Fitting a minibinder to a class III-fold aminotransferase

An exposed strand on a protein surface poses a mixed chemical problem. Its backbone offers hydrogen bonds that demand precise geometry, while nearby hydrophobic side chains favor burial and charged ones need water or a partner. The target here, an aminotransferase class III-fold pyridoxal phosphate-dependent enzyme from Alphaproteobacteria, has such a site, flanked by loops and helices. All structures and binding effects below, however plausible, are predictions rather than measurements.

Target sequence: AANAVLDIVEKDELPGTARAVGNYFQEQLKARFAQLPIVGEVRGVGLMGAIEFVADREKKTRFAPGLAVGARVSKAARNGGLIARAMPHGDILGFAPPLVTTKAEVDEIIAIAEAAVRSVMDDLVQAGEKI

Starting binder, 81 residues: GRIRMFYIAEAGKDSNGNDYVAAYDIEDEEYVVLYQDENGDVVASPLEDMDFSDEEKAELIELAEEYMKNPEYRYPVEVKQ

Predicted complex (target, then binder):
């Protein structure tokens, strides 16, 4: 924009950081997870997000249910200090951080979630799964 | 925006690739779809008004009703008025 003062005023989202944090959450969630080998899709609205895990990103092939990938990621996240739910159907990890979440807390949530996903990826590779 | 309570069913993508969250608006007792508008605000639209097939609407309702059995799926969401 040509006028920084006007841009600041127009973009001042009083109270206004909640919208910015939701946008930041969605951007970070997609940037960090969308290209991981076991992630088929990242989706969400505001402070609500989901990651769907697949055995093959190109064909969108599901993992065998006995591998319990969603549940394993949820447990790994919990062990790292993040409550994120394994959804009841499919290998889907769900997030709904509180409305007062800060961008720094989003960074922390994303870091814990990524570590959890990568830990399960490592376990799958060690068990002989192609990912 | 106003804080409203929803049962959150699941996030999806519509046929245009837009992310949505299917939910049940507890106060209005209404199935809705939550989207972000161009400014990043969360907006709710009644599911019955969405350009989804009858089959998709029925599937989303069934999913929402399954999650409503668990009070832990209740979430406050700030929604544009």
């Amino acid at each position: 924009a040509a006028n920084a003062v006007l841009d600041i005023v127009e973009k001042d989202e009083l109270p206004g950081t909640a919208r910015a944090v939701g946008n930041y959450f969605q951007e970070q969630l997609k940037a960090r997870f969308a290209q991981l080998p076991i992630v088929g899709e990242v989706r969400g609205v505001g402070l609500m997000g989901a990651i769907e895990f697949v055995a093959d990103r190109e064909k969108k092939t599901r993992f065998a249910p006995g591998l319990a990938v969603g549940a394993r990621v949820s447990k790994a996240a919990r062990n790292g200090g993040l409550i994120a739910r394994a959804m009841p159907h499919g290998d889907i990890l769900g997030f709904a951080p509180p409305l007062v979440t800060t961008k720094a807390e989003v960074d922390e949530i994303i870091a814990i979630a990524e570590a959890a996903v990568r830990s399960v990826m490592d376990d799958l590779v060690q068990a002989g799964e192609k990912i | 925006g106003r804080i409203r309570m929803f049962y959150i069913a699941e996030a999806g993508k519509d046929s245009n690739g837009n992310d949505y969250v299917a939910a049940y608006d507890i106060e209005d007792e209404e199935y809705v779809v939550l989207y972000q508008d161009e400014n990043g605000d969360v907006v709710a639209s009644p599911l019955e008004d969405m350009d989804f097939s009858d089959e998709e609407k029925a599937e989303l309702i069934e999913l929402a009703e399954e999650y409503m059995k668990n009070p832990e799926y209740r979430y406050p969401v700030e929604v544009k008025q």

Each candidate applies a set of swaps to the incumbent, the best binder so far, and is compared with it.

The first candidate carries p.Ile3Tyr, p.Leu34Ile, p.Gln36Ala and p.Tyr67Lys, and predicted binding is much weaker. In the starting binder, Ile3, Leu34 and Tyr67 rest against the target's Leu99, Met48 and Met87/Pro88, respectively. Binder Gln36 hydrogen-bonds to target Asn23 and the Gly46 backbone, which an alanine side chain cannot do. The candidate has no reliable docked structure, so damage to these contacts is only an inference.

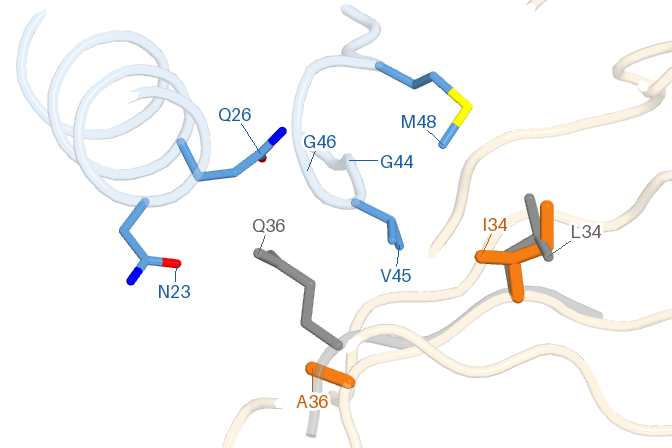
Swaps p.Gln36Ala and p.Leu34Ile are overlaid on the earlier pose near target Asn23, Gly46 and Met48, with old side chains gray, new ones orange and target residues blue. Each close-up shows one of several predicted models, with close polar atoms joined by dashes; the discussion ignores those that don't recur across predictions.

With p.Ile3Ser, p.Gly12Ser, p.Gly40Asp and p.Leu63Val, predicted affinity falls sharply, and the binder cannot be placed with confidence. Serine offers little hydrophobic surface to target Leu99. The other positions only graze the target, but replacing glycines can strain a backbone that relies on their flexibility.

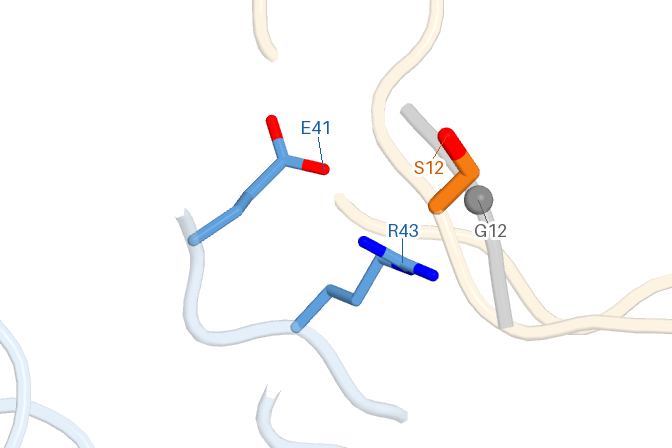
Swap p.Gly12Ser is overlaid on the earlier pose beside target Glu41 and Arg43.

The combination of p.Ile8Gln, p.Glu10Met, p.Ala11Gly and p.Val21His is strongly disfavored by the calculation. Binder Ile8 and Val21 cover target Met48, while Glu10 forms a salt bridge with target Arg43 and Ala11 makes a backbone hydrogen bond to it. No dependable pose emerges. Polar groups over the methionine and a flexible glycine in the binder strand are plausible liabilities.

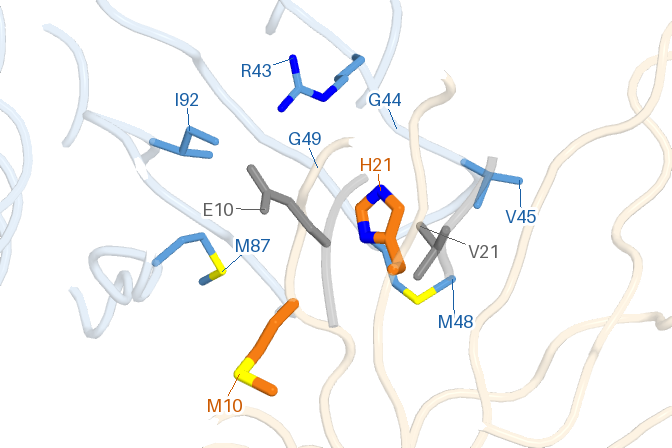
Swaps p.Val21His and p.Glu10Met appear with target Arg43, Val45, Met48 and Met87.

Pairing p.Ala11Val with p.Lys80Glu leaves predicted binding about the same. Binder Val11 keeps the backbone hydrogen bond to target Arg43 and reaches further, to Gly49 and Ala50. However, binder Glu10 loses its salt bridge to Arg43, possibly offsetting the added packing. Binder position 80 makes no lasting contact in either form. The starting design remains the incumbent.

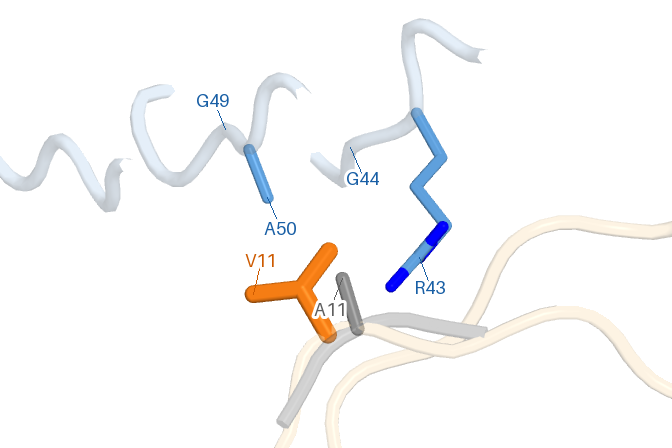
Swap p.Ala11Val is shown with target Arg43, Gly44, Gly49 and Ala50.

The next candidate combines p.Ala11Val, p.Lys13Arg, p.Tyr75Glu and p.Lys80Glu, and is predicted to bind far more tightly. Binder Lys13 merely lay against target Glu41. Arg13 forms a salt bridge with it, packs against target Arg43 and hydrogen-bonds to the target's Val42 backbone, as its broad guanidinium group allows. Binder Glu75 trades tyrosine's hydrogen bond to target Arg85 for a salt bridge, Val11 packs as in the previous candidate, and Glu80 now touches target Leu99.

Some polar contacts disappear, including the salt bridges from binder Glu10 to target Arg43 and from binder Asp19 to target Lys30. Since the swaps at 11 and 80 were neutral as a pair, the gain probably involves Arg13, Glu75 or both. All four swaps pass into the new incumbent.

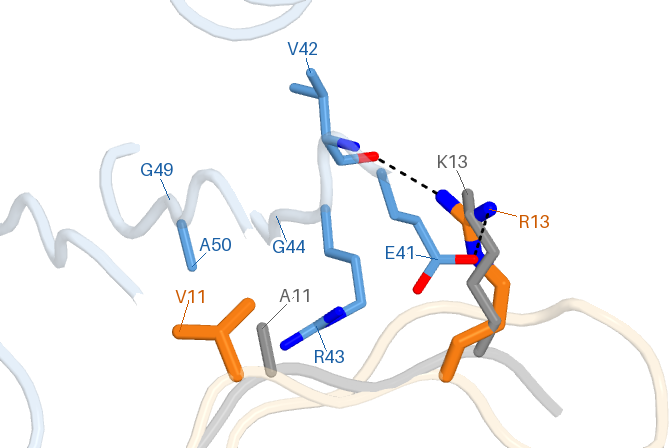
Swaps p.Ala11Val and p.Lys13Arg are shown along target Glu41 to Gly44, with Gly49 and Ala50.

Introducing p.Ala9Leu, p.Gly12Tyr, p.Asn39Gln and p.Glu78Ala produces no appreciable change in predicted affinity. Despite their added bulk, binder residues 9 and 12 still only brush the target. Residue 39 keeps its backbone hydrogen bond to target Arg19, and residue 78 still meets target Leu99. A little packing is lost elsewhere, and the swaps are not kept. Tyrosine's acceptance at 12 suggests that glycine is not essential there.

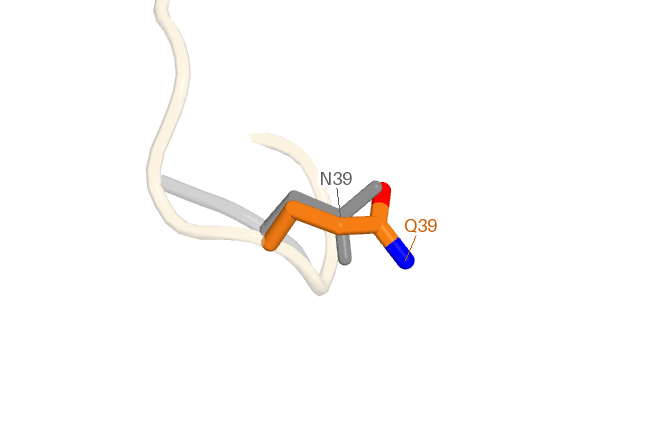
Swap p.Asn39Gln is shown with no target residue close enough to draw.

For p.Ala9Pro, p.Glu10Ile, p.Arg13Lys and p.Val77Ile, predicted binding is far weaker. Binder Pro9 and Ile10 gain packing on target Met87, and Ile77 keeps valine's contacts. But Lys13 loses the links to target Glu41 and Val42 and puts its positive charge near target Arg43. Binder Val11 also loses its backbone hydrogen bond, while Ile3 and Ile8 leave their hydrophobic partners. The new contacts apparently cannot repay this disruption.

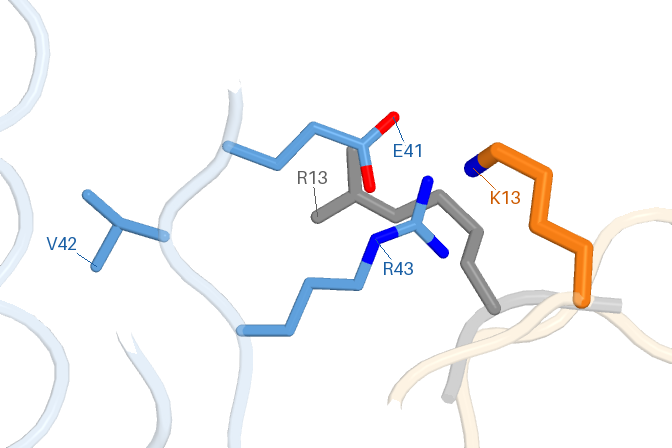
Swap p.Arg13Lys is drawn beside target Glu41, Val42 and Arg43.

A candidate bearing p.Asp19Ala, p.Glu66Leu, p.Tyr73Ala and p.Glu80Asp is heavily disfavored by the calculation, and its placement is uncertain. In the incumbent, binder Asp19 hydrogen-bonds to the target's Gly44 backbone and Glu66 to target His89, while Tyr73 leans on target Arg85. Alanine and leucine side chains cannot supply those bonds, and shortening residues 73 and 80 may cost packing too.

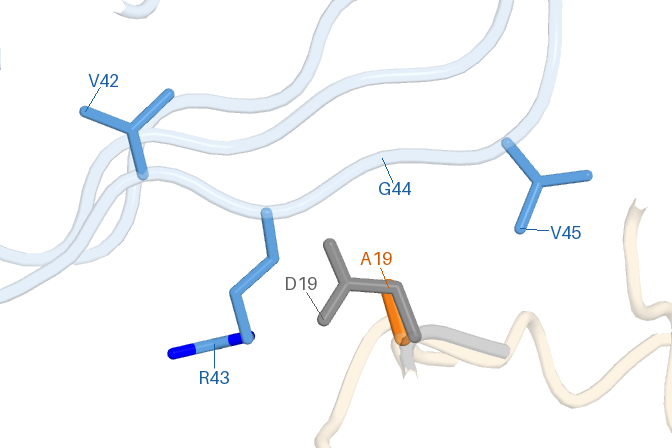
Swap p.Asp19Ala is superimposed on the earlier pose beside target Val42 to Val45.

Under p.Ile3Phe, p.Val11Ile, p.Arg13Lys and p.Asp19Glu, predicted affinity drops steeply. Much is preserved: binder Phe3 meets target Leu99, Ile11 adds contact with target Met48, and Glu19 keeps the Gly44 bond while pairing with target Lys30. Binder Lys13 even retains the salt bridge to target Glu41. It lacks arginine's bond to the Val42 backbone, however, and binder Glu75 separates from target Arg85. These losses may matter, though no swap is isolated.

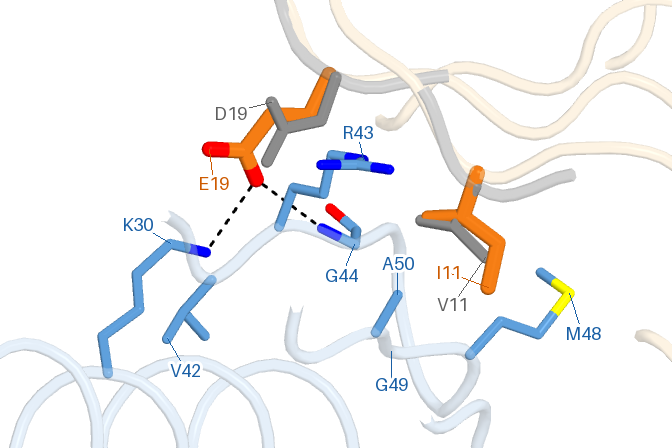
Swaps p.Val11Ile and p.Asp19Glu appear with target Lys30, Arg43, Gly44 and Met48.

The swaps p.Tyr20Leu and p.Tyr35Ile give a binder predicted to bind much more weakly. Both positions scarcely reach target Val45, before or after, so the contacts do not explain the result. The tyrosines may instead support the binder's own sheet.

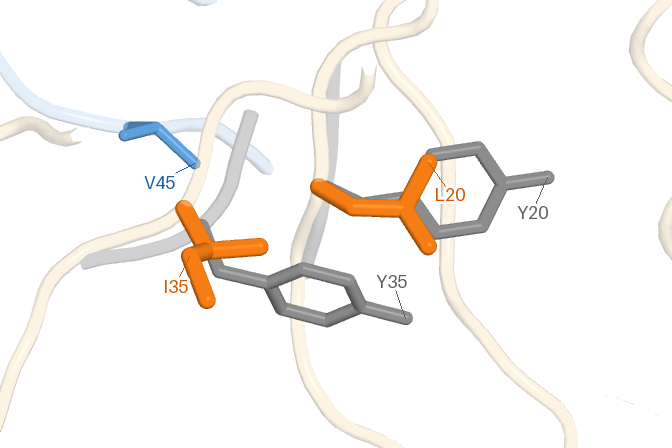
Swaps p.Tyr20Leu and p.Tyr35Ile are shown with target Val45.

When p.Val11Asp, p.Asp19Asn, p.Val21Trp and p.Gly40Tyr are made together, predicted binding weakens greatly. No trustworthy complex results. Aspartate would put a charge where binder Val11 nestles against target Gly49 and Ala50, and tryptophan could crowd the space Val21 fills beside target Val45 and Met48. The binder also loses the charge at 19 and gains bulk near target Arg19.

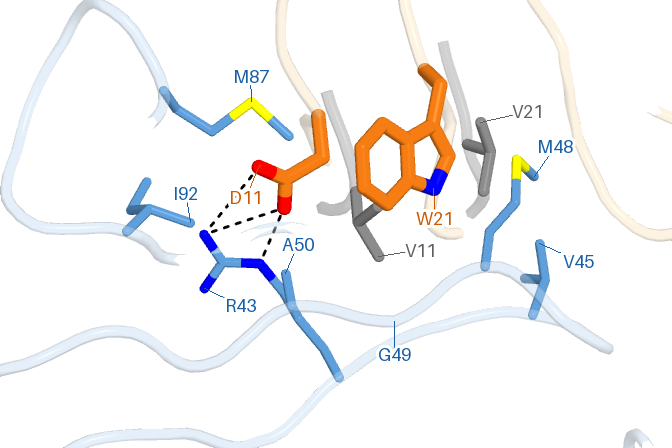
Swaps p.Val21Trp and p.Val11Asp are drawn with target Arg43, Val45, Met48, Gly49 and Ala50.

Combining p.Ile3Phe with p.Arg13Trp lowers predicted affinity by a wide margin and leaves the binding mode unresolved. Tryptophan cannot reproduce binder Arg13's salt bridge to target Glu41. That is a reasonable suspect, but Phe3, at the target's Leu99, has also appeared only in a disfavored candidate and cannot be cleared.

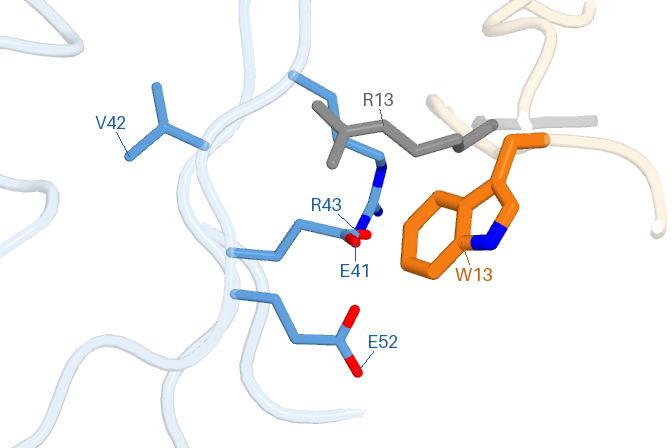
Swap p.Arg13Trp is laid onto the earlier pose near target Glu41, Val42, Arg43 and Glu52.

With p.Ala22Pro and p.Glu30Asp, predicted binding is stronger. Neither binder position holds a steady contact with the target before or after. Elsewhere, binder Glu10 gains packing on target Met87, and Val11 on Gly44 and Met48, while some packing by binder Asp19, Val77 and Val79 is lost. A small reshaping of the binder's sheet could be responsible. Both swaps are carried forward.

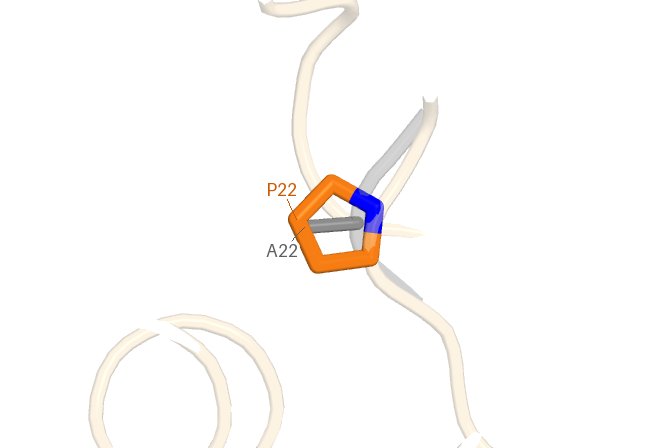
Swap p.Ala22Pro is shown without target residues, none being near enough to draw.

The set p.Arg13Tyr, p.Asp19Gly, p.Tyr67Asn and p.Tyr73Pro is predicted to bind far more weakly, with no credible pose. It removes the binder side chains that bond to target Glu41, Val42 and Gly44, along with the aromatic rings covering target Met87 and Pro88. Weakening separate patches at once probably leaves too little to orient the binder.

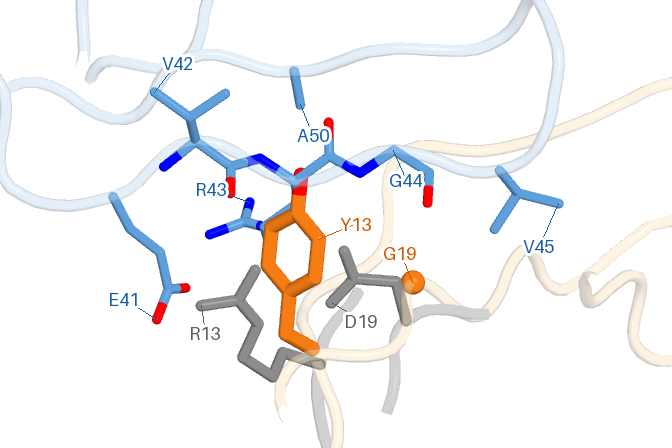
Swaps p.Arg13Tyr and p.Asp19Gly are overlaid on the earlier pose along target Glu41 to Val45.

After p.Glu72Gln and p.Glu75Leu, predicted affinity falls markedly, and the model finds no convincing placement. Binder Glu75 pairs with target Arg85 in the incumbent, and Glu72 lies at that arginine's fringe. Removing both negative charges plausibly leaves it without a partner. Neutral Tyr75 did dock in the starting design, but it could hydrogen-bond and had Glu72 nearby.

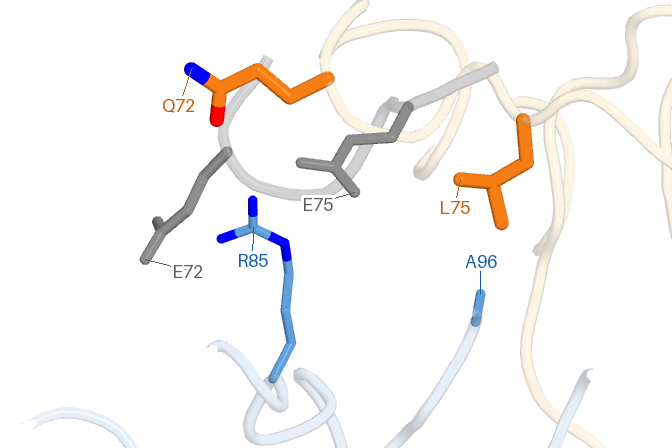
Swaps p.Glu75Leu and p.Glu72Gln are superimposed on the earlier pose near target Arg85 and Ala96.

The candidate with p.Ser15Glu, p.Ala64Val, p.Lys69Glu and p.Pro76Ile is favored by the calculation. None of these binder residues, old or new, steadily touches the target, so direct contacts offer no explanation. Isoleucine generally suits a strand better than proline, and the added negative charge may complement the site's arginines, but both ideas are conjecture. This candidate becomes the incumbent.

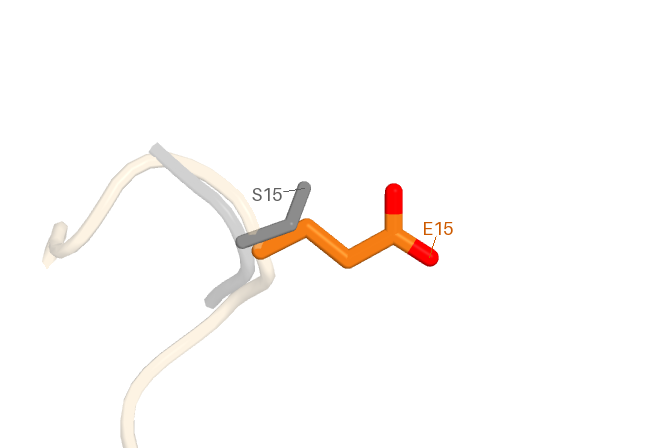
Swap p.Ser15Glu is shown with no target residue within drawing range.

With p.Asp19Ile and p.Val21Ile, the binder is predicted to bind much more weakly and has no well-defined pose. An isoleucine side chain cannot replace binder Asp19's hydrogen bond to the target's Gly44 backbone. The extra carbon at 21 may also crowd target Val45 and Met48.

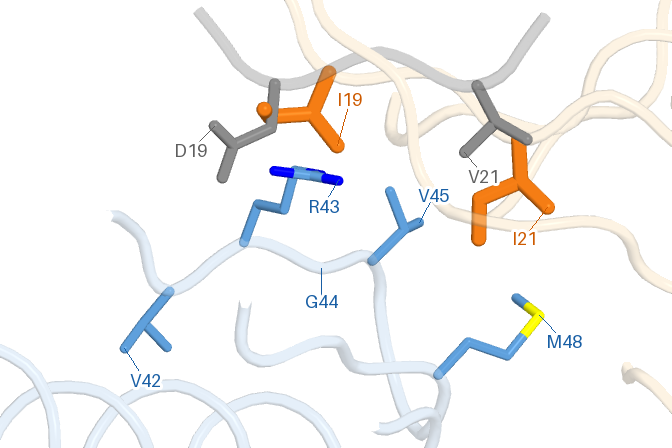
Swaps p.Asp19Ile and p.Val21Ile appear with target Arg43, Gly44, Val45 and Met48.

The best design overall therefore carries p.Ala11Val, p.Lys13Arg, p.Ser15Glu, p.Ala22Pro, p.Glu30Asp, p.Ala64Val, p.Lys69Glu, p.Tyr75Glu, p.Pro76Ile and p.Lys80Glu. Its predicted binding is far stronger than that of the start, and its interface is modelled with confidence.

Final binder: GRIRMFYIAEVGRDENGNDYVPAYDIEDEDYVVLYQDENGDVVASPLEDMDFSDEEKAELIELVEEYMENPEYREIVEVEQ

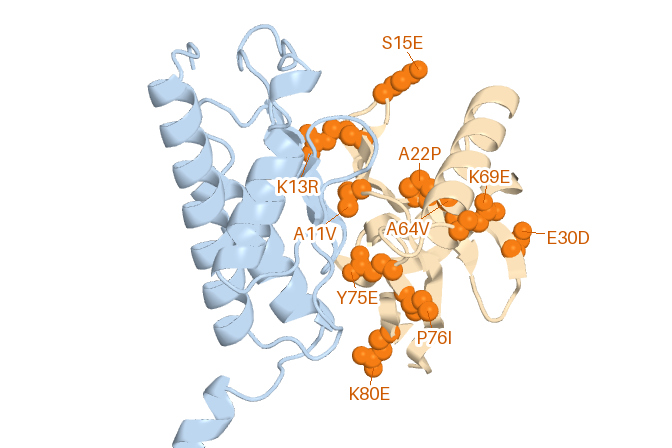
The whole final complex shows the target in pale blue and the binder in pale orange, with side chains that differ from the start as orange spheres.

The predictions favor a binder anchored along the target's Glu41 to Gly44 stretch. Binder position 11 supplies a backbone hydrogen bond to Arg43 and a compact hydrophobic side chain, arginine at 13 engages Glu41 and the Val42 backbone, and aspartate at 19 bonds to the Gly44 backbone. Beside this anchor, modest aliphatic residues at binder positions 8, 21 and 34 cover target Met48, those at 21 and 42 cover Val45, and Ile3 meets Leu99.

Around the rim, the favored design places tyrosines 67 and 73 on the target's Met87/Pro88 loop, and pairs binder Gln36 with the target's Gly46 backbone, Asp41 with Arg19, and Glu66 with His89. Acidic residues near target Arg85 also seem worth keeping, although binder Glu75's salt bridge is not a steady contact in the final model.

The calculations disfavor candidates that replace binder Arg13 or Asp19, even conservatively, put polar or bulky groups over target Met48, or remove the binder's tyrosines at 20 and 35. Because swaps came in groups, these preferences are inferences about combinations rather than verdicts on single residues.